The starting design is a nanobody of 116 residues, modelled against the strands and adjoining loops of a bacterial FeS-binding protein. Both chains are numbered sequentially, rather than by an antibody scheme.

The target sequence is: MSNVRIHLTFPDIESRKPVIYEMGKTYNVITNIRRADMTEKTGWMDLEISGSDVDIDKAIDYLKNKKIMVSPIEGDVIE

The starting nanobody is: QVQLQESGGGLVQAGGSLRLSCVASGRISSNYVDVWFRQAPGKERKFVAAIKKEKTLYAESVKGRFTISRDNAKNTVHLQMNSLKPEDTAVYYCHSYDLDSEEGYWGKGTQVTVSS

The predicted pose of the binder on its target:
Amino acid sequence: MSNVRIHLTFPDIESRKPVIYEMGKTYNVITNIRRADMTEKTGWMDLEISGSDVDIDKAIDYLKNKKIMVSPIEGDVIE
Amino acid sequence: QVQLQESGGGLVQAGGSLRLSCVASGRISSNYVDVWFRQAPGKERKFVAAIKKEKTLYAESVKGRFTISRDNAKNTVHLQMNSLKPEDTAVYYCHSYDLDSEEGYWGKGTQVTVSS
Repeated sequence: MSNVRIHLTFPDIESRKPVIYEMGKTYNVITNIRRADMTEKTGWMDLEISGSDVDIDKAIDYLKNKKIMVSPIEGDVIE
Repeated sequence: QVQLQESGGGLVQAGGSLRLSCVASGRISSNYVDVWFRQAPGKERKFVAAIKKEKTLYAESVKGRFTISRDNAKNTVHLQMNSLKPEDTAVYYCHSYDLDSEEGYWGKGTQVTVSS
């Protein structure tokens, strides 16, 4: 069971359902939105993902397929 | 304290080009995501382009016309804007998010006006 933190950069995306919700429903991971600065369709978000390494990789690939830029966070993750 | 300053905006006719620059001062980290946003009058701020190391991402409306790049030696991010359209008229803001400190910074913006 791993825990990773990522910074997401959202271009102008079309979605009737929240992308993060659909990702958490589809893959065996737990997600936590730590911080965000979003308009309706664009902005950025810091996300925490927990699960097996394989499941986390699948979830991240899903985000990349949605044209979201995924950037690993190397800062301290306390608490 | 990180500060961002945009430059290169101005008035240009449709079909023209502009090159925006965003100079960062006070950086102590090399691990950040740089983003250009723009905001037209009366509209929400919209994503234009992002860069982290060698990876880039563009809004569909600017693909093929705009190019984002970074000069790490000068702590500067550029946005080359070609084939400009009146729809590109906006205040362009640079944004930088430091992935190590988890802090984001904004510039004051530079006006781009494209006349037909």

The nanobody's CDR3 loop sets Y97, L99 and E102 against a target surface that includes H7, W44 and the arginines R5, R34 and R35. From CDR2, A50 and L57 rest on target M69, and K52 on target S71. The framework also takes part, with F47 lying on target T9, F10 and P11, and R45 forming a salt bridge to target D37.

All structures and outcomes here are computed by structure prediction, and none is measured in an experiment. Each round mutates the incumbent, the best nanobody so far, and is judged against it.

Round 1 tests Y97R. The tyrosine packs against target H7 and W44 and hydrogen-bonds to target R35 and D46. The variant underperforms in silico, and no reliable pose emerges. Arginine could in principle pair with D46, but it gives up the aromatic ring and brings positive charge near R35, either of which may be costly.

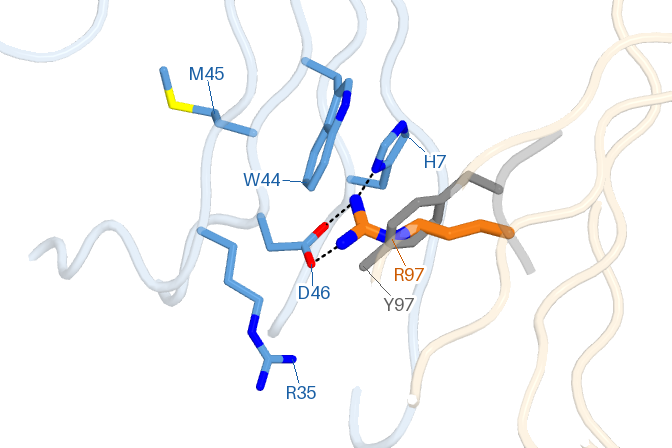
Y97R is shown with target H7, R35, W44 and D46, with the old side chain in gray, the new one in orange and target residues in blue. Each close-up shows one of several predicted models, with close polar atoms joined by dashes; the text goes by what most predictions agree on, which may be fewer bonds.

Round 2 makes L99I, at a CDR3 leucine that lies against target H7 and S71. This mutation is predicted to diminish binding, and the nanobody's placement becomes uncertain. The two side chains are isomers, but isoleucine branches next to the backbone, so shape probably matters here as well as hydrophobicity.

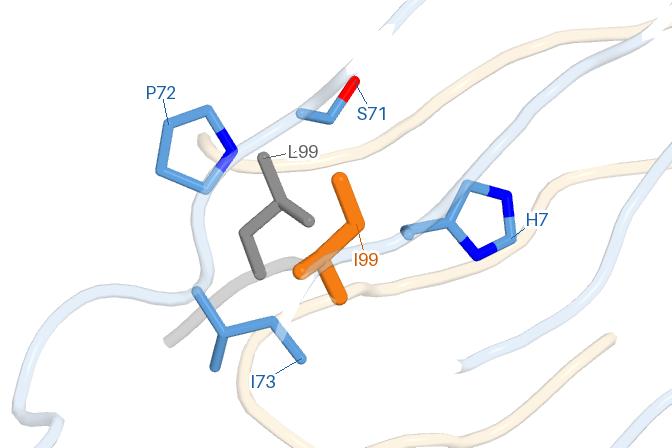
L99I is shown with target H7, S71, P72 and I73.

Round 3 combines I51L with E102D. In CDR2, I51 only grazes target M69. E102 forms salt bridges with target R5 and R34, makes a backbone hydrogen bond to R35 and packs on I73, although it also lies near the like-charged target D46. The modelled interaction gets weaker, with no dependable pose. Aspartate is one methylene shorter and may struggle to reach both arginines, but I51L could share the blame.

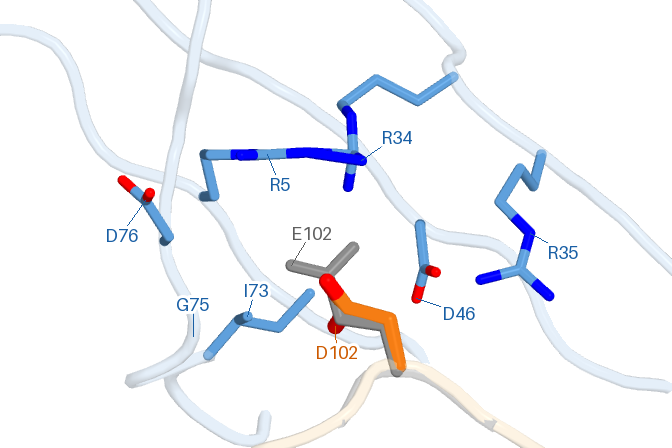
E102D, laid onto the earlier design's pose, appears with target R5, R34, R35 and D46.

Round 4 tries Y97W, exchanging the ring that rests on target H7 and W44 for a larger one. Predicted binding falls, and the complex has no well-defined arrangement. Aromatic character alone seems insufficient: tryptophan is bulkier and lacks the hydroxyl that may anchor tyrosine among the polar groups of target R35 and D46.

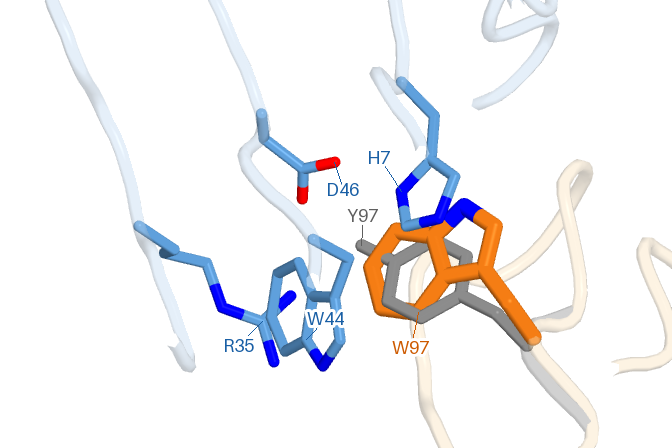
Y97W, laid onto the earlier design's pose, appears with target H7, R35, W44 and D46.

Round 5 introduces S101R at a CDR3 serine that has no persistent contact with the target. The variant outperforms the incumbent in silico and takes its place, so R101 is carried forward. The arginine makes no lasting contact either, which leaves the gain unexplained by contacts. An indirect effect on the loop is one possibility.

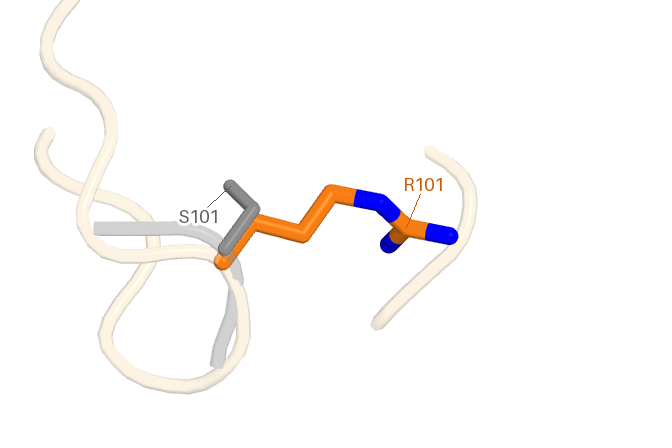
S101R is shown alone, with no target residue close enough to be drawn.

Round 6 examines L57I, where the CDR2 leucine spans target P11 and M69. The modelled interaction weakens. Isoleucine still packs against M69 but loses P11, suggesting that leucine's branching, one carbon farther from the backbone, is what lets it cover both.

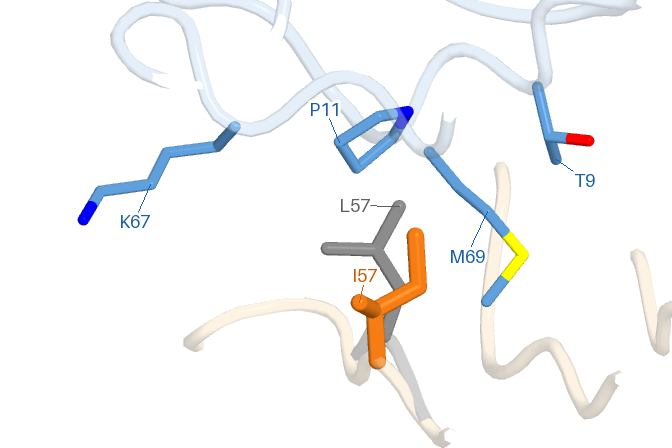
L57I is shown with target T9, P11, K67 and M69.

Round 7 pairs V33H with K52F. In CDR1, V33 lightly brushes target H7, T9, M69 and S71, while K52 packs against S71. Together the mutations are predicted to diminish binding, and the pose is left unresolved. Two rigid rings may crowd this part of the target's strands, although their effects cannot be separated.

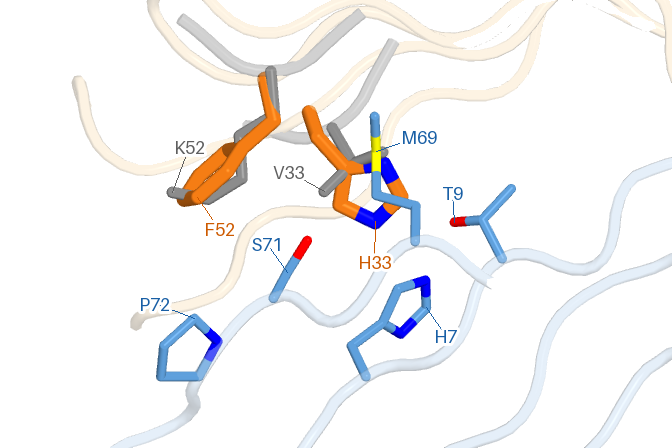
V33H and K52F are shown with target H7, T9, M69 and S71.

Round 8 makes Y97I. In this incumbent, the tyrosine packs on target H7, W44 and D46 and hydrogen-bonds to D46. The variant underperforms by a wide margin in silico and yields no trustworthy pose. Isoleucine offers neither a flat ring nor a hydrogen-bonding side chain, so a merely hydrophobic group appears to be a poor match.

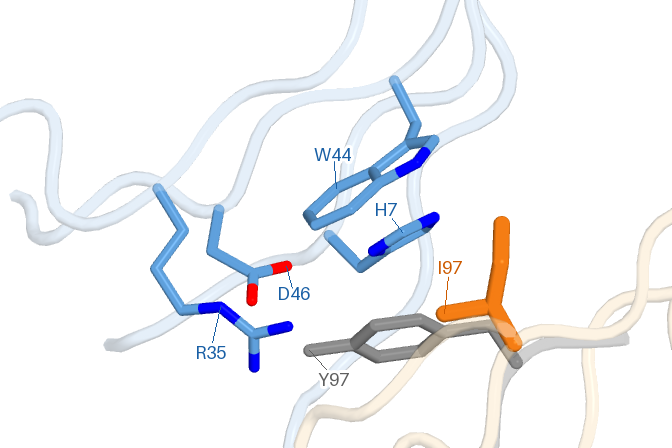
Y97I is shown with target H7, R35, W44 and D46.

Round 9 joins L99F to E102D, altering both the leucine on target H7 and S71 and the glutamate that bridges target R5 and R34. The modelled interaction gets much weaker, and no convincing placement is found. Phenylalanine may be too bulky and aspartate too short. Both variants containing E102D lose ground, but because each carries another mutation, the evidence against aspartate is only suggestive.

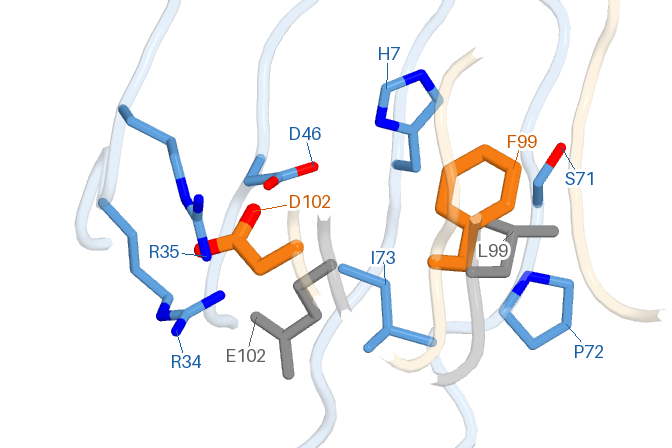
L99F and E102D, laid onto the earlier design's pose, appear with target H7, R34, R35 and S71.

Round 10 brings together K55G and G104E. In CDR2, K55 sits near the like-charged target K64, while G104 in CDR3 has no regular target contact. The pair is predicted to boost binding, and both mutations pass into the new incumbent.

G55 just brushes target M69. E104 packs against target W44 and hydrogen-bonds to it, despite lying near the negative charge of target D37. The nanobody's K52 also shifts, trading its packing on target S71 for packing on M69 and a hydrogen bond to the backbone of V70. Relief of lysine repulsion, the new W44 contact and this rearrangement could all contribute, and neither mutation can be credited alone.

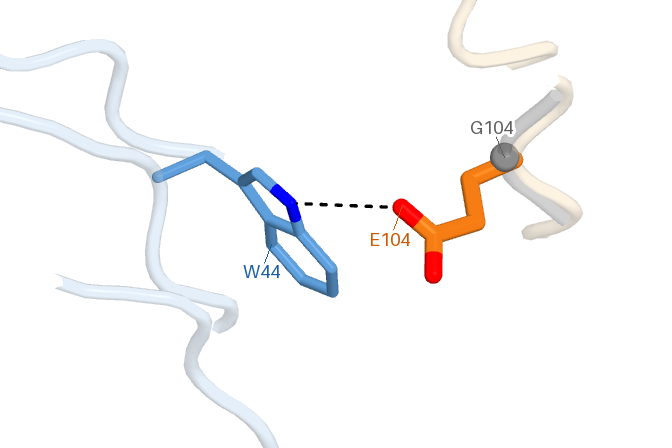
G104E is shown with target W44.

Round 11 tests L57V with Y97W, changing the leucine on target P11 and M69 and the tyrosine on target H7 and W44. Predicted binding drops sharply, and the model settles on no clear pose. Y97W is already unfavorable by itself in round 4. Valine, shorter than leucine and branched like isoleucine, may add to the cost by falling short of P11.

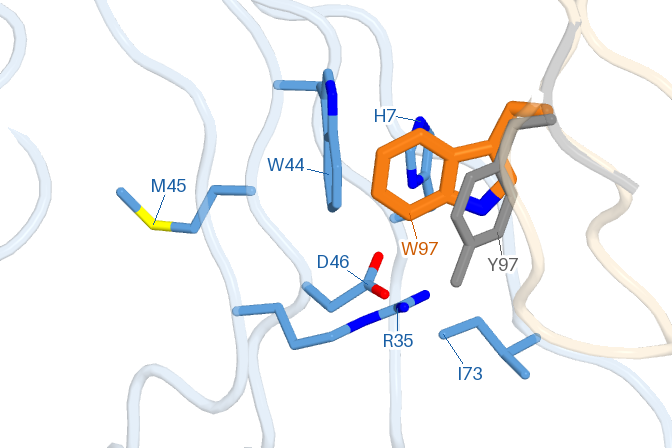
Y97W, laid onto the earlier design's pose, appears with target H7, R35, W44 and D46.

Round 12 makes Y97G, removing the side chain from a residue that engages target H7, W44, R35 and D46. The variant falls far behind the incumbent in silico, with no credible pose. Glycine probably leaves a gap where the ring packs, and it may loosen CDR3 as well.

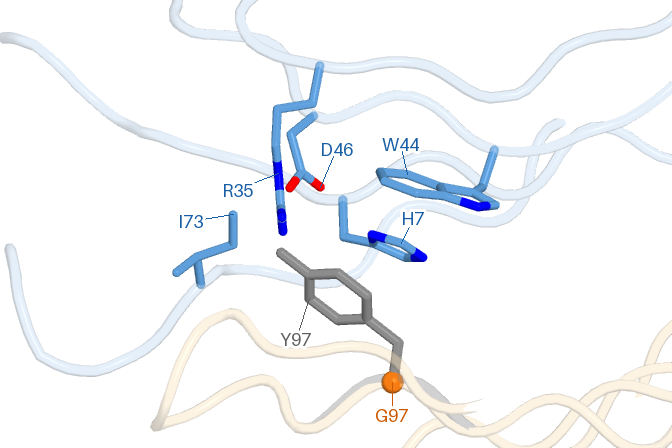
Y97G, laid onto the earlier design's pose, appears with target H7, R35, W44 and D46.

Round 13 tries L57R at the leucine covering target P11 and M69. This is predicted to diminish binding greatly, and the nanobody cannot be placed with confidence. A long, charged side chain is likely a poor partner for proline and methionine. Taken with L57I, the result suggests that this patch selects for both nonpolar character and a particular shape.

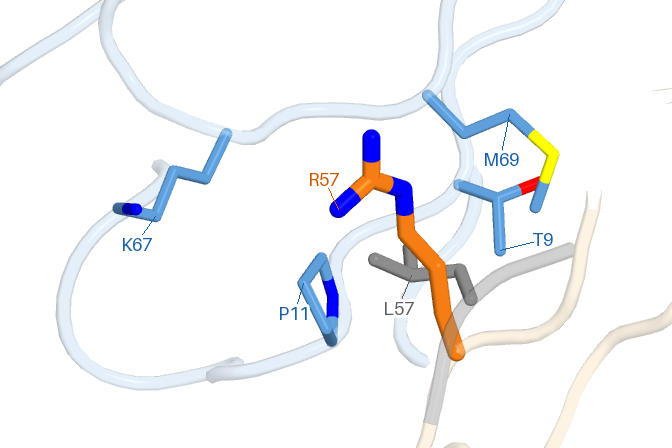
L57R is shown with target T9, P11, K67 and M69.

Round 14 combines A50L with Y97E. The small A50 packs against target M69, and Y97 retains its packing on target H7 and W44 and its bonds to R35 and D46. The modelled interaction becomes far weaker, leaving the pose in doubt. Glutamate removes the ring and may repel D46, while leucine may crowd M69. Since every other replacement of Y97 also fares poorly, little can be concluded about A50L.

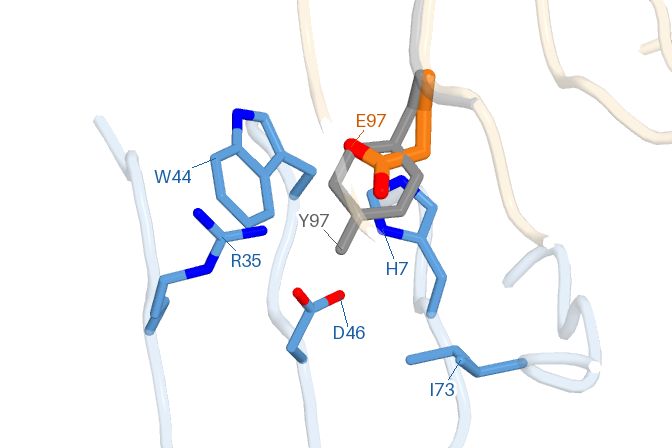
Y97E, laid onto the earlier design's pose, appears with target H7, R35, W44 and D46.

Round 15 introduces K52N. The lysine now packs on target M69 and hydrogen-bonds to target S71 and the backbone of V70. The variant outperforms in silico and becomes the incumbent. Asparagine keeps the same contacts, so they do not account for the improvement. Its shorter, neutral side chain may make those bonds with less flexibility to surrender and no charge to shield from water.

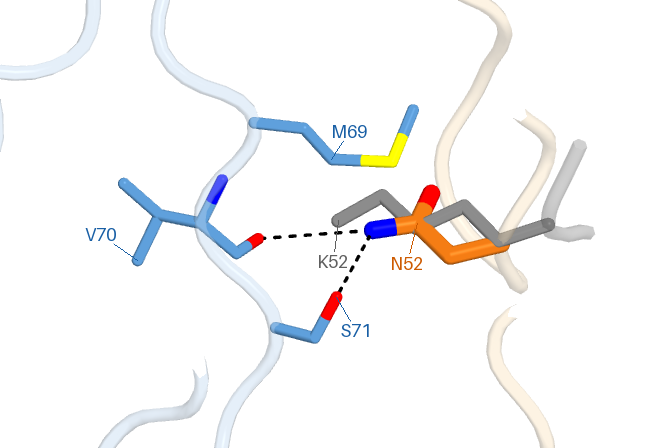
K52N is shown with target M69, V70 and S71.

Round 16 changes CDR1 with N31H and V33Y. N31 only skims target P72, and V33 packs against target H7. The variant underperforms heavily in silico. H31 makes no consistent contact, whereas Y33 hydrogen-bonds to H7 and packs on both H7 and T9 of the target. The added contacts do not explain the loss. As in round 7, a ring at position 33 may disturb the surrounding fit, but in neither round is it tested alone.

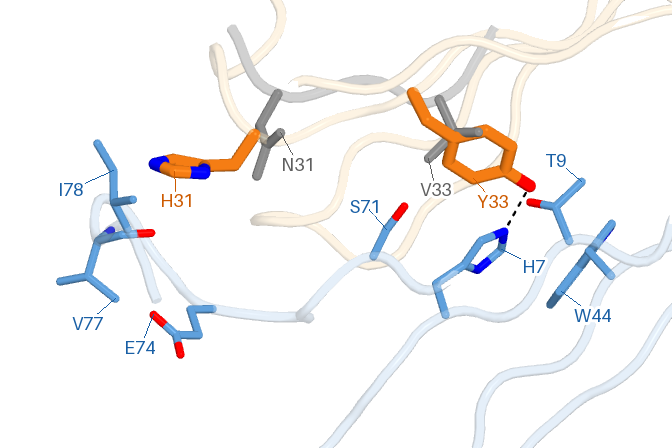
N31H and V33Y are shown with target H7, T9, W44 and S71.

The best design overall is the incumbent from round 15, carrying K52N, K55G, S101R and G104E. It far outperforms the starting nanobody in silico, although its predicted interface is only moderately confident.

Its sequence is: QVQLQESGGGLVQAGGSLRLSCVASGRISSNYVDVWFRQAPGKERKFVAAINKEGTLYAESVKGRFTISRDNAKNTVHLQMNSLKPEDTAVYYCHSYDLDREEEYWGKGTQVTVSS

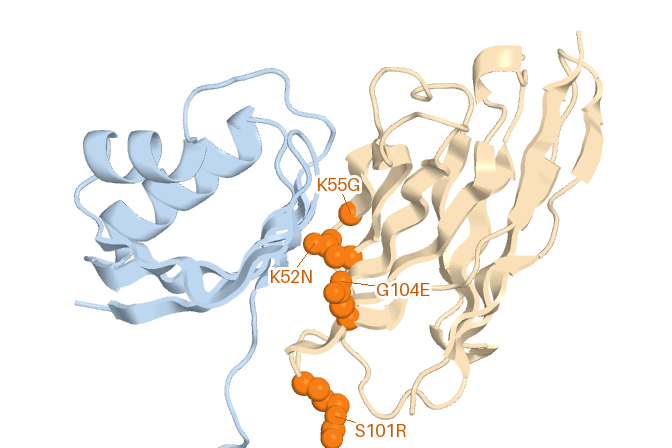
The whole final complex is shown with the target in pale blue, the nanobody in pale orange and the side chains that differ from the start as orange spheres.

For this target, the predictions favor a CDR3 built around Y97, whose combination of ring and hydrogen bonding suits target H7, W44, R35 and D46. Beside it they favor leucine at 99, against target H7 and S71, and apparently the full reach of glutamate at 102 toward target R5 and R34. In CDR2 they favor leucine at 57 across target P11 and M69, and asparagine at 52 bonding to target V70 and S71. The nanobody's small A50 and V33 complete the packing on target M69 and H7, while framework F47 rests on target P11 and makes a backbone hydrogen bond to D12.

The predictions also favor E104 against target W44 and the absence of lysine at 55, though only as a tested pair, and R101 for reasons the contacts do not reveal. They argue against replacing Y97, against isoleucine at 57 or 99, and against arginine on the nonpolar patch at target P11 and M69. More tentatively, they discourage shortening E102 or adding bulky rings at nanobody positions 33, 52 and 99.